Nanobody design against the bacterial transcription elongation factor GreAB

Target sequence: MSTMTSNRTIYITKADMTRLRSLIESMKSSREDLKTLRAELDQAQVVTAEELPEDVISMNSKASLRDLETDELMVYTLVFPAKANIDEGMISVLAPIGTAMLGRKVGDEFAWQIPAGTVRLKVENVLYQPEAAGHFNL

Starting nanobody: QVKLEESGGGLVQAGGSLRLSCAASGRTSNIKESGWFRQTPGKERELVAAITKYGDKTHYADSVKGRFTISRDNAKSTVYLQMNSLKPEDTAVYYCAALDLVLLSYYWGPGTQVTVSS

The site on the target has a nonpolar stretch that includes Met74, Tyr76, Ile86, Ile91, Pro96, Ile97, Trp112, Ile114 and Val119, and the nanobody's CDR3 lies against it. The target's acidic Asp67, Glu69, Glu72 and Asp87 face basic side chains from CDR1 and CDR2, while a target loop carrying Pro115 and Ala116 meets both of those CDRs and the framework. Residues are numbered sequentially along each chain, with no antibody numbering scheme.

All structures and binding effects described here are inferred by computation, and none has been observed experimentally. Each design is made from, and compared with, the reference, meaning the best design up to that point. At first this is the starting nanobody.

1. L99D, in CDR3, is predicted to destabilize the complex severely. The binder's Leu99 packs against target Ile114, whereas aspartate only grazes it. Other contacts shift too: binder Arg27 loses its salt bridge to target Asp87, and binder Leu101 trades target Val119 for Trp112. A carboxylate is costly to pull out of water, and an isoleucine offers it no compensation, which probably explains the loss. The mutation is dropped.

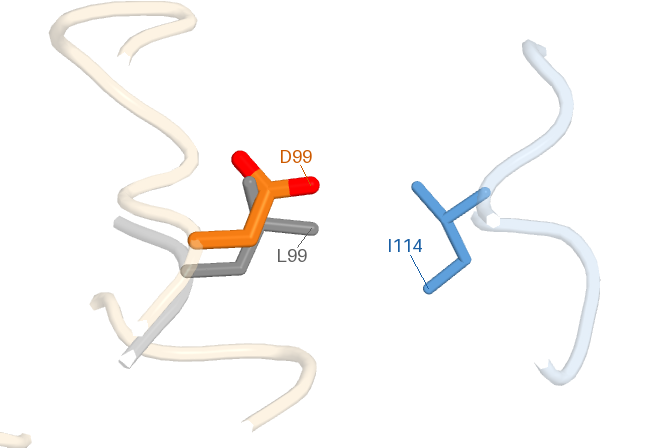
L99D beside target Ile114, with the old side chain in gray, the new one in orange and target residues in blue. These views use one predicted model apiece and draw its polar contacts as dashes; the description keeps to bonds found in a majority of the models.

2. L99E is also expected to hurt badly. The model cannot place this nanobody on the target with confidence, so there are no new contacts to compare with leucine's packing on target Ile114. Glutamate is a methylene longer than aspartate but carries the same charge, which suggests that short reach was not aspartate's only problem. Leu99 stays.

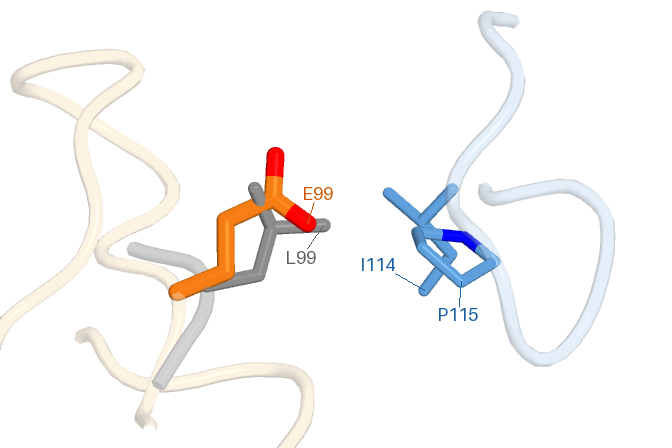
L99E with target Ile114 and Pro115.

3. With L99H, the complex is predicted to be less stable, though the penalty is smaller than for either acid. Histidine makes only glancing contact with target Ile114, and binder Leu101 again loses target Val119. The imidazole ring is polar but often uncharged, which may be why it costs less. Together, the three substitutions suggest that position 99 needs an aliphatic side chain to cover Ile114. The reference is unchanged.

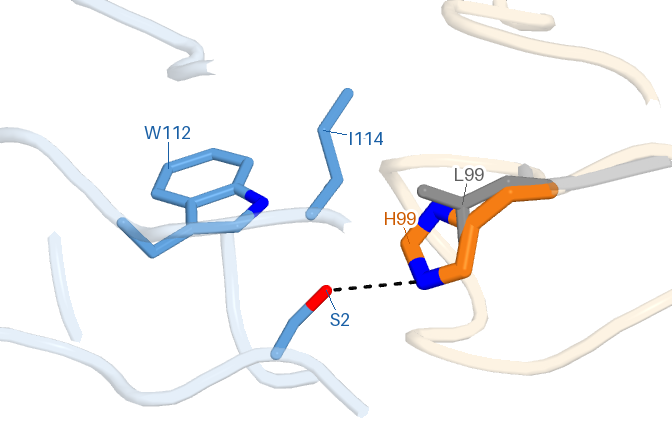
L99H among target Ser2, Trp112 and Ile114.

4. L104M, further along CDR3, is expected to help. Leucine packs on target Pro96 and Trp112, and methionine keeps both while also reaching target Met1, which binder Leu99 now contacts as well. In exchange, binder Leu101 and Leu103 lose their packing on target Val119 and Ile86, respectively. Methionine is unbranched and flexible, and its sulfur sits well against aromatic rings, so it may fit this surface more closely. The Met1 contacts deserve caution, since chain ends are often mobile. This design becomes the reference.

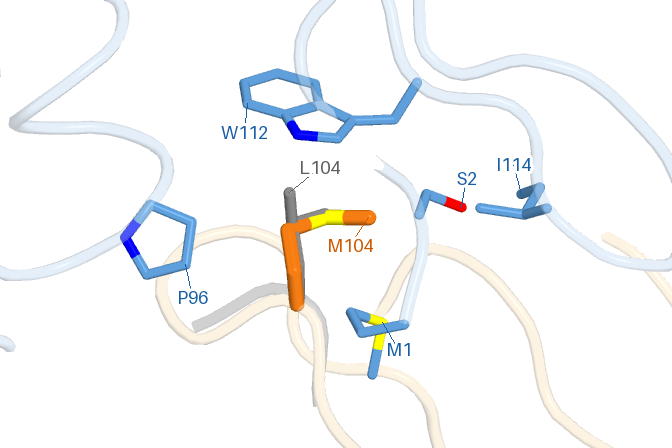
L104M with target Met1, Pro96, Trp112 and Ile114.

5. S105D leaves predicted stability essentially unchanged. This CDR3 serine only brushes target Met1, and the aspartate has no consistent partner on the target. A backbone hydrogen bond appears between binder Gln1 and target Asp87, without evident benefit. The contrast with position 99 is useful: the same acid seems harmless where it can presumably stay in water and displaces no packing. Ser105 is retained.

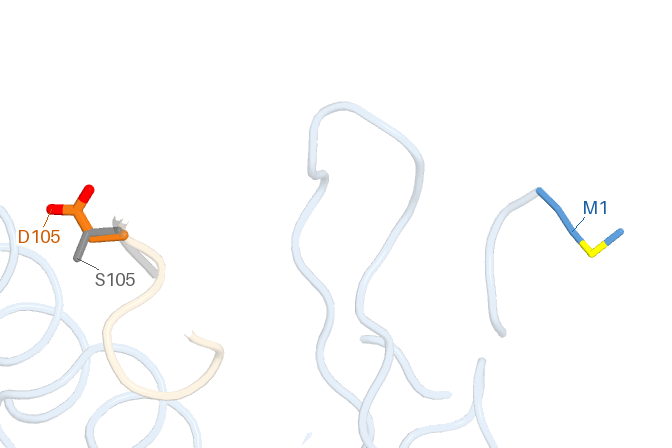
S105D near target Met1.

6. M104Y is predicted to destabilize the complex. Tyrosine packs on the same target residues as methionine, namely Met1, Pro96 and Trp112, and adds a hydrogen bond to the backbone of target Gln113. Binder Leu99 loses its contact with Met1. These changes do not clearly explain the result, although a rigid ring may fit less comfortably than a flexible chain. An added hydrogen bond does not guarantee a gain, and Met104 stays.

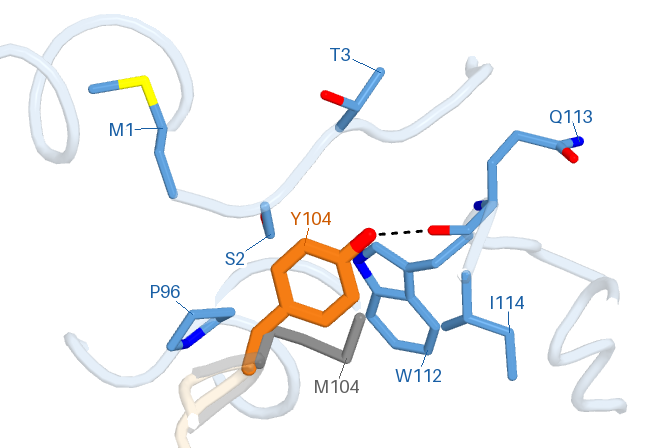
M104Y with target Met1, Pro96, Trp112, Gln113 and Ile114.

7. The CDR3 mutation L101I is expected neither to help nor to hurt. In the reference, leucine packs on target Met74, Ile97 and Leu121. Isoleucine packs on target Val119 instead, while binder Lys32 picks up Met74. The two isomers are similar in size and hydrophobicity, so they may simply cover this patch in different but comparable ways. The reference keeps leucine.

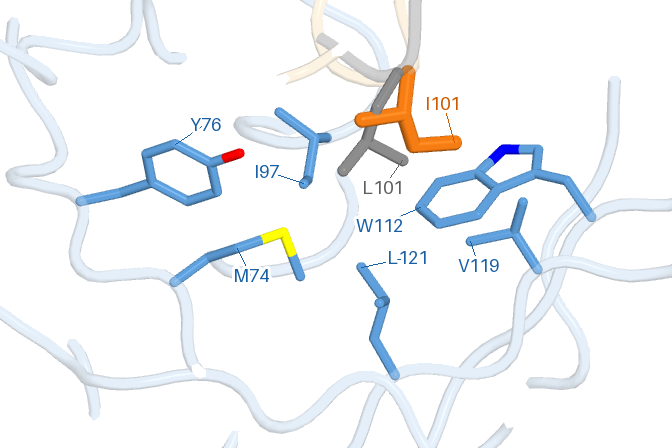
L101I among target Met74, Ile97, Val119 and Leu121.

8. R27M and E33V in CDR1, Y54W in CDR2 and L103I in CDR3 are together expected to hurt greatly. Methionine at 27 gives up arginine's salt bridge to target Asp87 and finds no lasting contact. Valine at 33 still packs on target Ile114, but loses glutamate's packing on Pro115 and Ala116 and its hydrogen bond to the Ala116 backbone. Tryptophan at 54 only skims target Thr70 and Glu72, where tyrosine packs on both and hydrogen bonds to Glu72. Position 103 makes marginal contact before and after. The loss of several polar interactions at once is a plausible cause, but no single mutation can be blamed. None is kept.

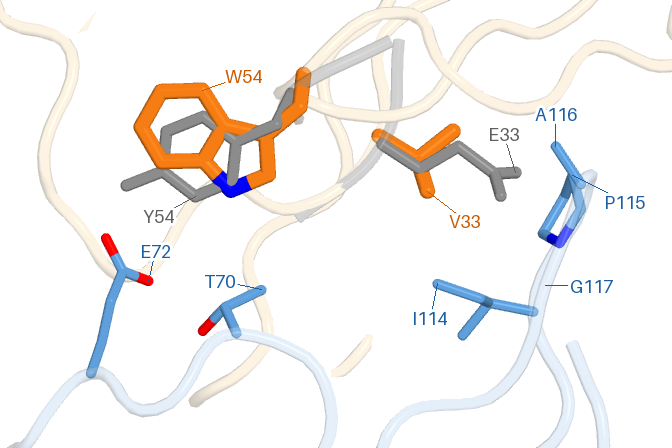
E33V and Y54W with target Thr70, Glu72, Ile114, Pro115 and Ala116.

9. K32R, in CDR1, is predicted to stabilize the complex. Lysine forms salt bridges with target Asp67 and Glu72 and packs on target Val119. Arginine keeps Asp67 and Val119, gives up Glu72, and adds a hydrogen bond to the backbone of target Thr118. Nearby, binder Leu101 regains Val119, while binder Asn30 loses its hydrogen bond to target Tyr76. The charge is unchanged, so the advantage probably comes from the longer side chain and its flat guanidinium group, which can donate hydrogen bonds in several directions. The reference now carries Arg32 and Met104.

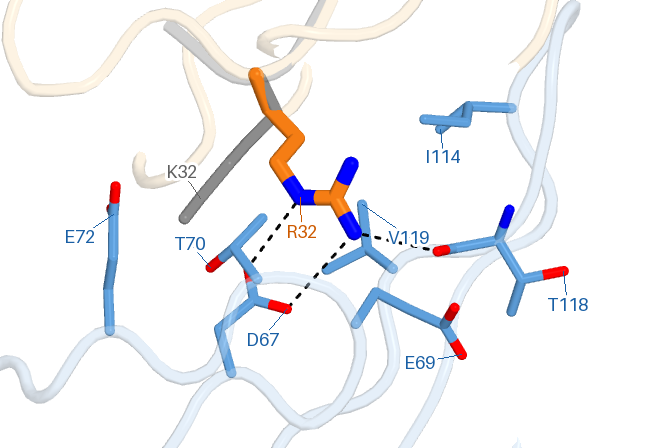
K32R with target Asp67, Glu69, Glu72, Thr118 and Val119.

10. For V102I in CDR3, no appreciable change in stability is predicted. Valine packs on target Tyr76 and Ile91 and forms a backbone-to-backbone hydrogen bond with target Ile97. Isoleucine extends the packing to target Ile86, but the hydrogen bond is absent from this model. The gain and loss may offset one another, and either branched side chain appears to suit the pocket. The mutation is not adopted here.

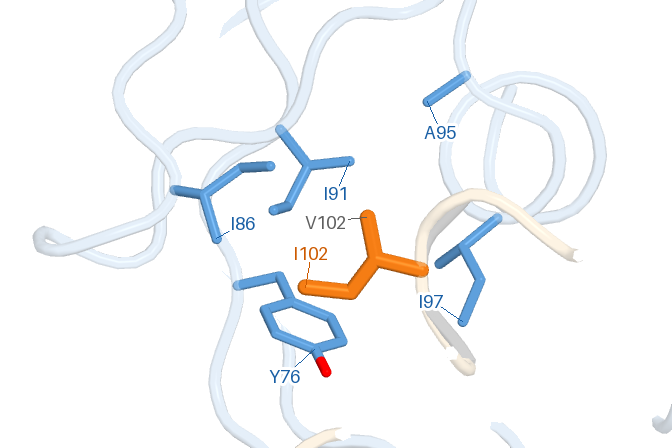
V102I among target Tyr76, Ile86, Ile91 and Ile97.

11. L103E is expected to make little difference. Leucine at this CDR3 position packs on target Ile86, whereas glutamate has only light contact with target Ala95 and Pro96. The same substitution is very costly at position 99, so position 103 probably lies at the rim of the interface, where a charge can stay hydrated and leucine's packing is worth little. The reference stands.

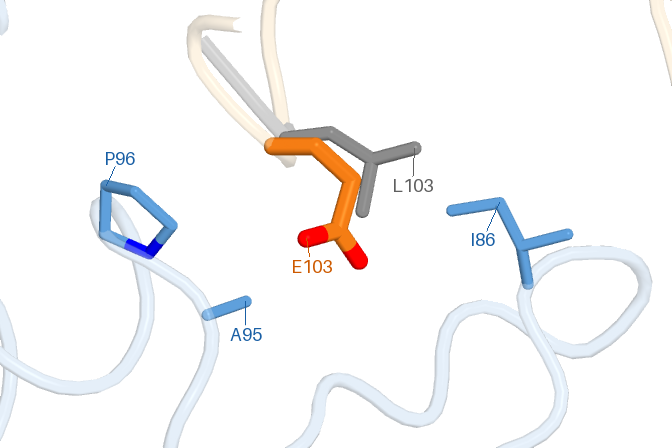
L103E beside target Ile86, Ala95 and Pro96.

12. Y106P, at the end of CDR3, is expected to hurt. Tyrosine packs on target Met1, and proline makes no sustained contact with the target. A new hydrogen bond from binder Arg27 to the backbone of target Asp87 does not make up for the change. Proline also lacks an amide hydrogen and restricts the backbone, so it may disturb the loop as well as removing aromatic surface. Tyr106 stays.

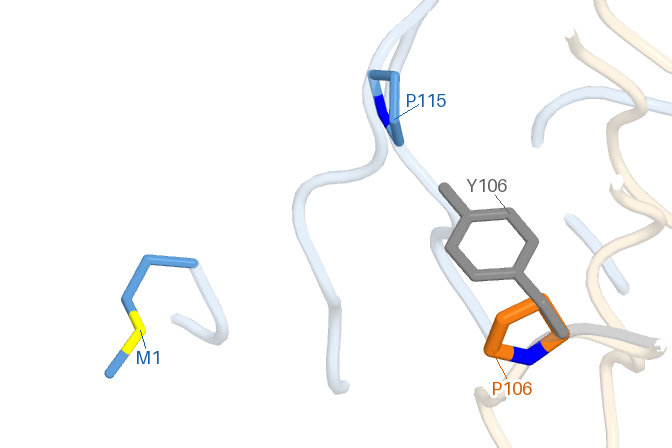
Y106P with target Met1 and Pro115.

13. Combining E33W in CDR1, A50P and K53R in CDR2, and L101A in CDR3 is predicted to destabilize the complex severely. No reliable binding pose emerges, so only the old contacts can guide interpretation. In the reference, binder Glu33 lies against target Ile114, Pro115 and Ala116, with Ala50 at the fringe of that loop. Binder Lys53 pairs with target Glu72, and binder Leu101 packs on target Met74, Ile97 and Val119. Tryptophan could crowd the target loop, proline could strain the binder's backbone, and alanine could leave a cavity, but these effects cannot be separated. The whole set is discarded.

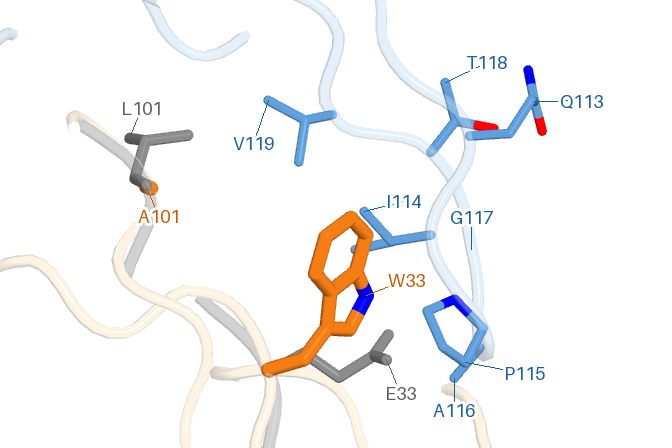
E33W and L101A, laid onto the earlier design's pose, with the target segment from Gln113 to Val119.

14. G55K and K57I in CDR2, together with V102I and L103E in CDR3, are expected to help. Lysine at 55 packs on target Thr70, where glycine has no regular contact. Isoleucine at 57 replaces lysine's salt bridge to target Glu69 with packing on Glu69 and Thr70, and binder Arg32 takes over the salt bridge while losing its hydrogen bond to target Thr118. Binder Ile102 packs on target Tyr76, Ile86, Ile91 and Ile97, this time with the backbone hydrogen bond intact. Binder Glu103 gives up leucine's packing on Ile86 and sits loosely by target Ala95 and Pro96. The framework's Phe37 and Leu47 gain target Pro115 and Ala116, respectively, as binder Glu33 loses its packing on Ile114 and Pro115.

Since V102I and L103E are each neutral alone, the CDR2 pair is a plausible source of the gain. That pair is never tested separately, however, and the mutations may depend on one another. All four enter the reference.

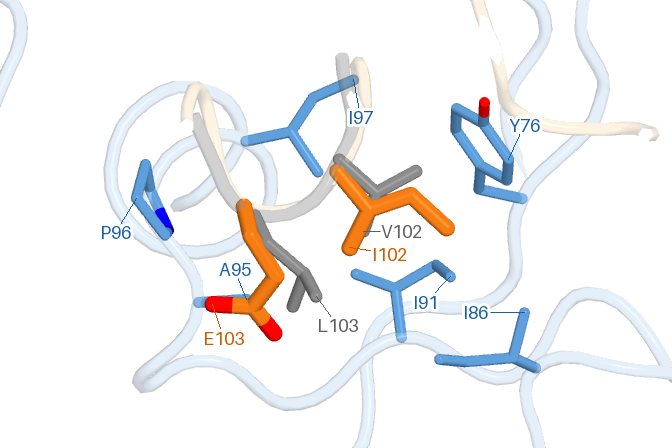
V102I and L103E with target Tyr76, Ile86, Ile91, Ala95, Pro96 and Ile97.

15. E103F has no clear effect on predicted stability. Phenylalanine packs on target Ile86 and Ala95, while glutamate merely grazes Ala95 and Pro96. The added packing brings no evident benefit, which fits the idea of an exposed rim position that accepts aliphatic, acidic and aromatic side chains alike. Glu103 remains.

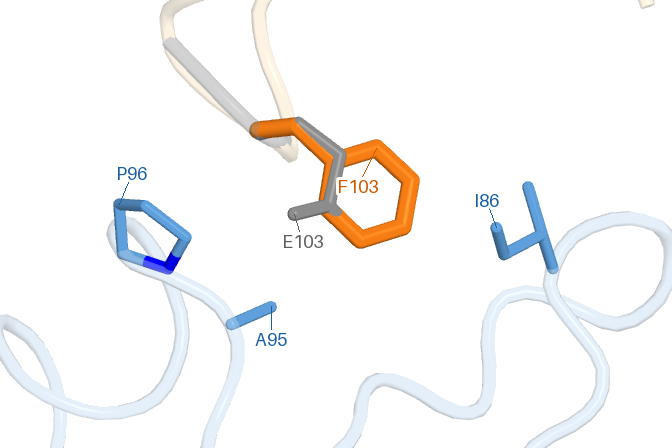
E103F beside target Ile86, Ala95 and Pro96.

The best design overall is design 14, which carries K32R, G55K, K57I, V102I, L103E and L104M. It is predicted to form a much more stable complex than the starting nanobody, and its interface is modelled with confidence.

Final nanobody: QVKLEESGGGLVQAGGSLRLSCAASGRTSNIRESGWFRQTPGKERELVAAITKYKDITHYADSVKGRFTISRDNAKSTVYLQMNSLKPEDTAVYYCAALDLIEMSYYWGPGTQVTVSS

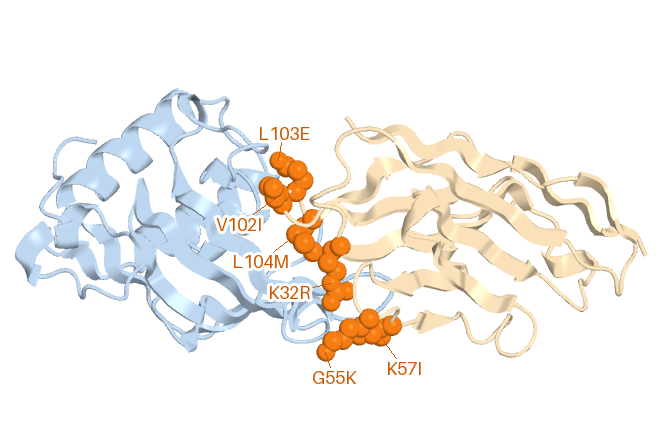
The whole final complex, with the target in pale blue, the binder in pale orange and the side chains that differ from the start as orange spheres.

For this target, the predictions favor a nonpolar CDR3 core flanked by positive charges. In the binder, that means leucine at 99 against target Ile114, leucine or isoleucine at 101 near target Met74 and Val119, and valine or isoleucine at 102 in the pocket formed by target Tyr76, Ile86, Ile91 and Ile97. At 104, methionine is preferred to leucine or tyrosine against target Pro96 and Trp112, and tyrosine is preferred to proline at 106.

On the acidic side, the predictions favor arginine at binder position 32, which ends up pairing with target Asp67 and Glu69. The best model also has binder Arg27 paired with target Asp87, binder Tyr54 on target Glu72, and binder Lys55 and Ile57 around target Thr70, though their individual contributions are untested. Binder positions 103 and 105 appear tolerant, even of an acid. The changes to avoid are charged or polar side chains at 99, tyrosine at 104, proline at 106 and, more tentatively, combinations that strip away several polar contacts or reshape several interface positions at once.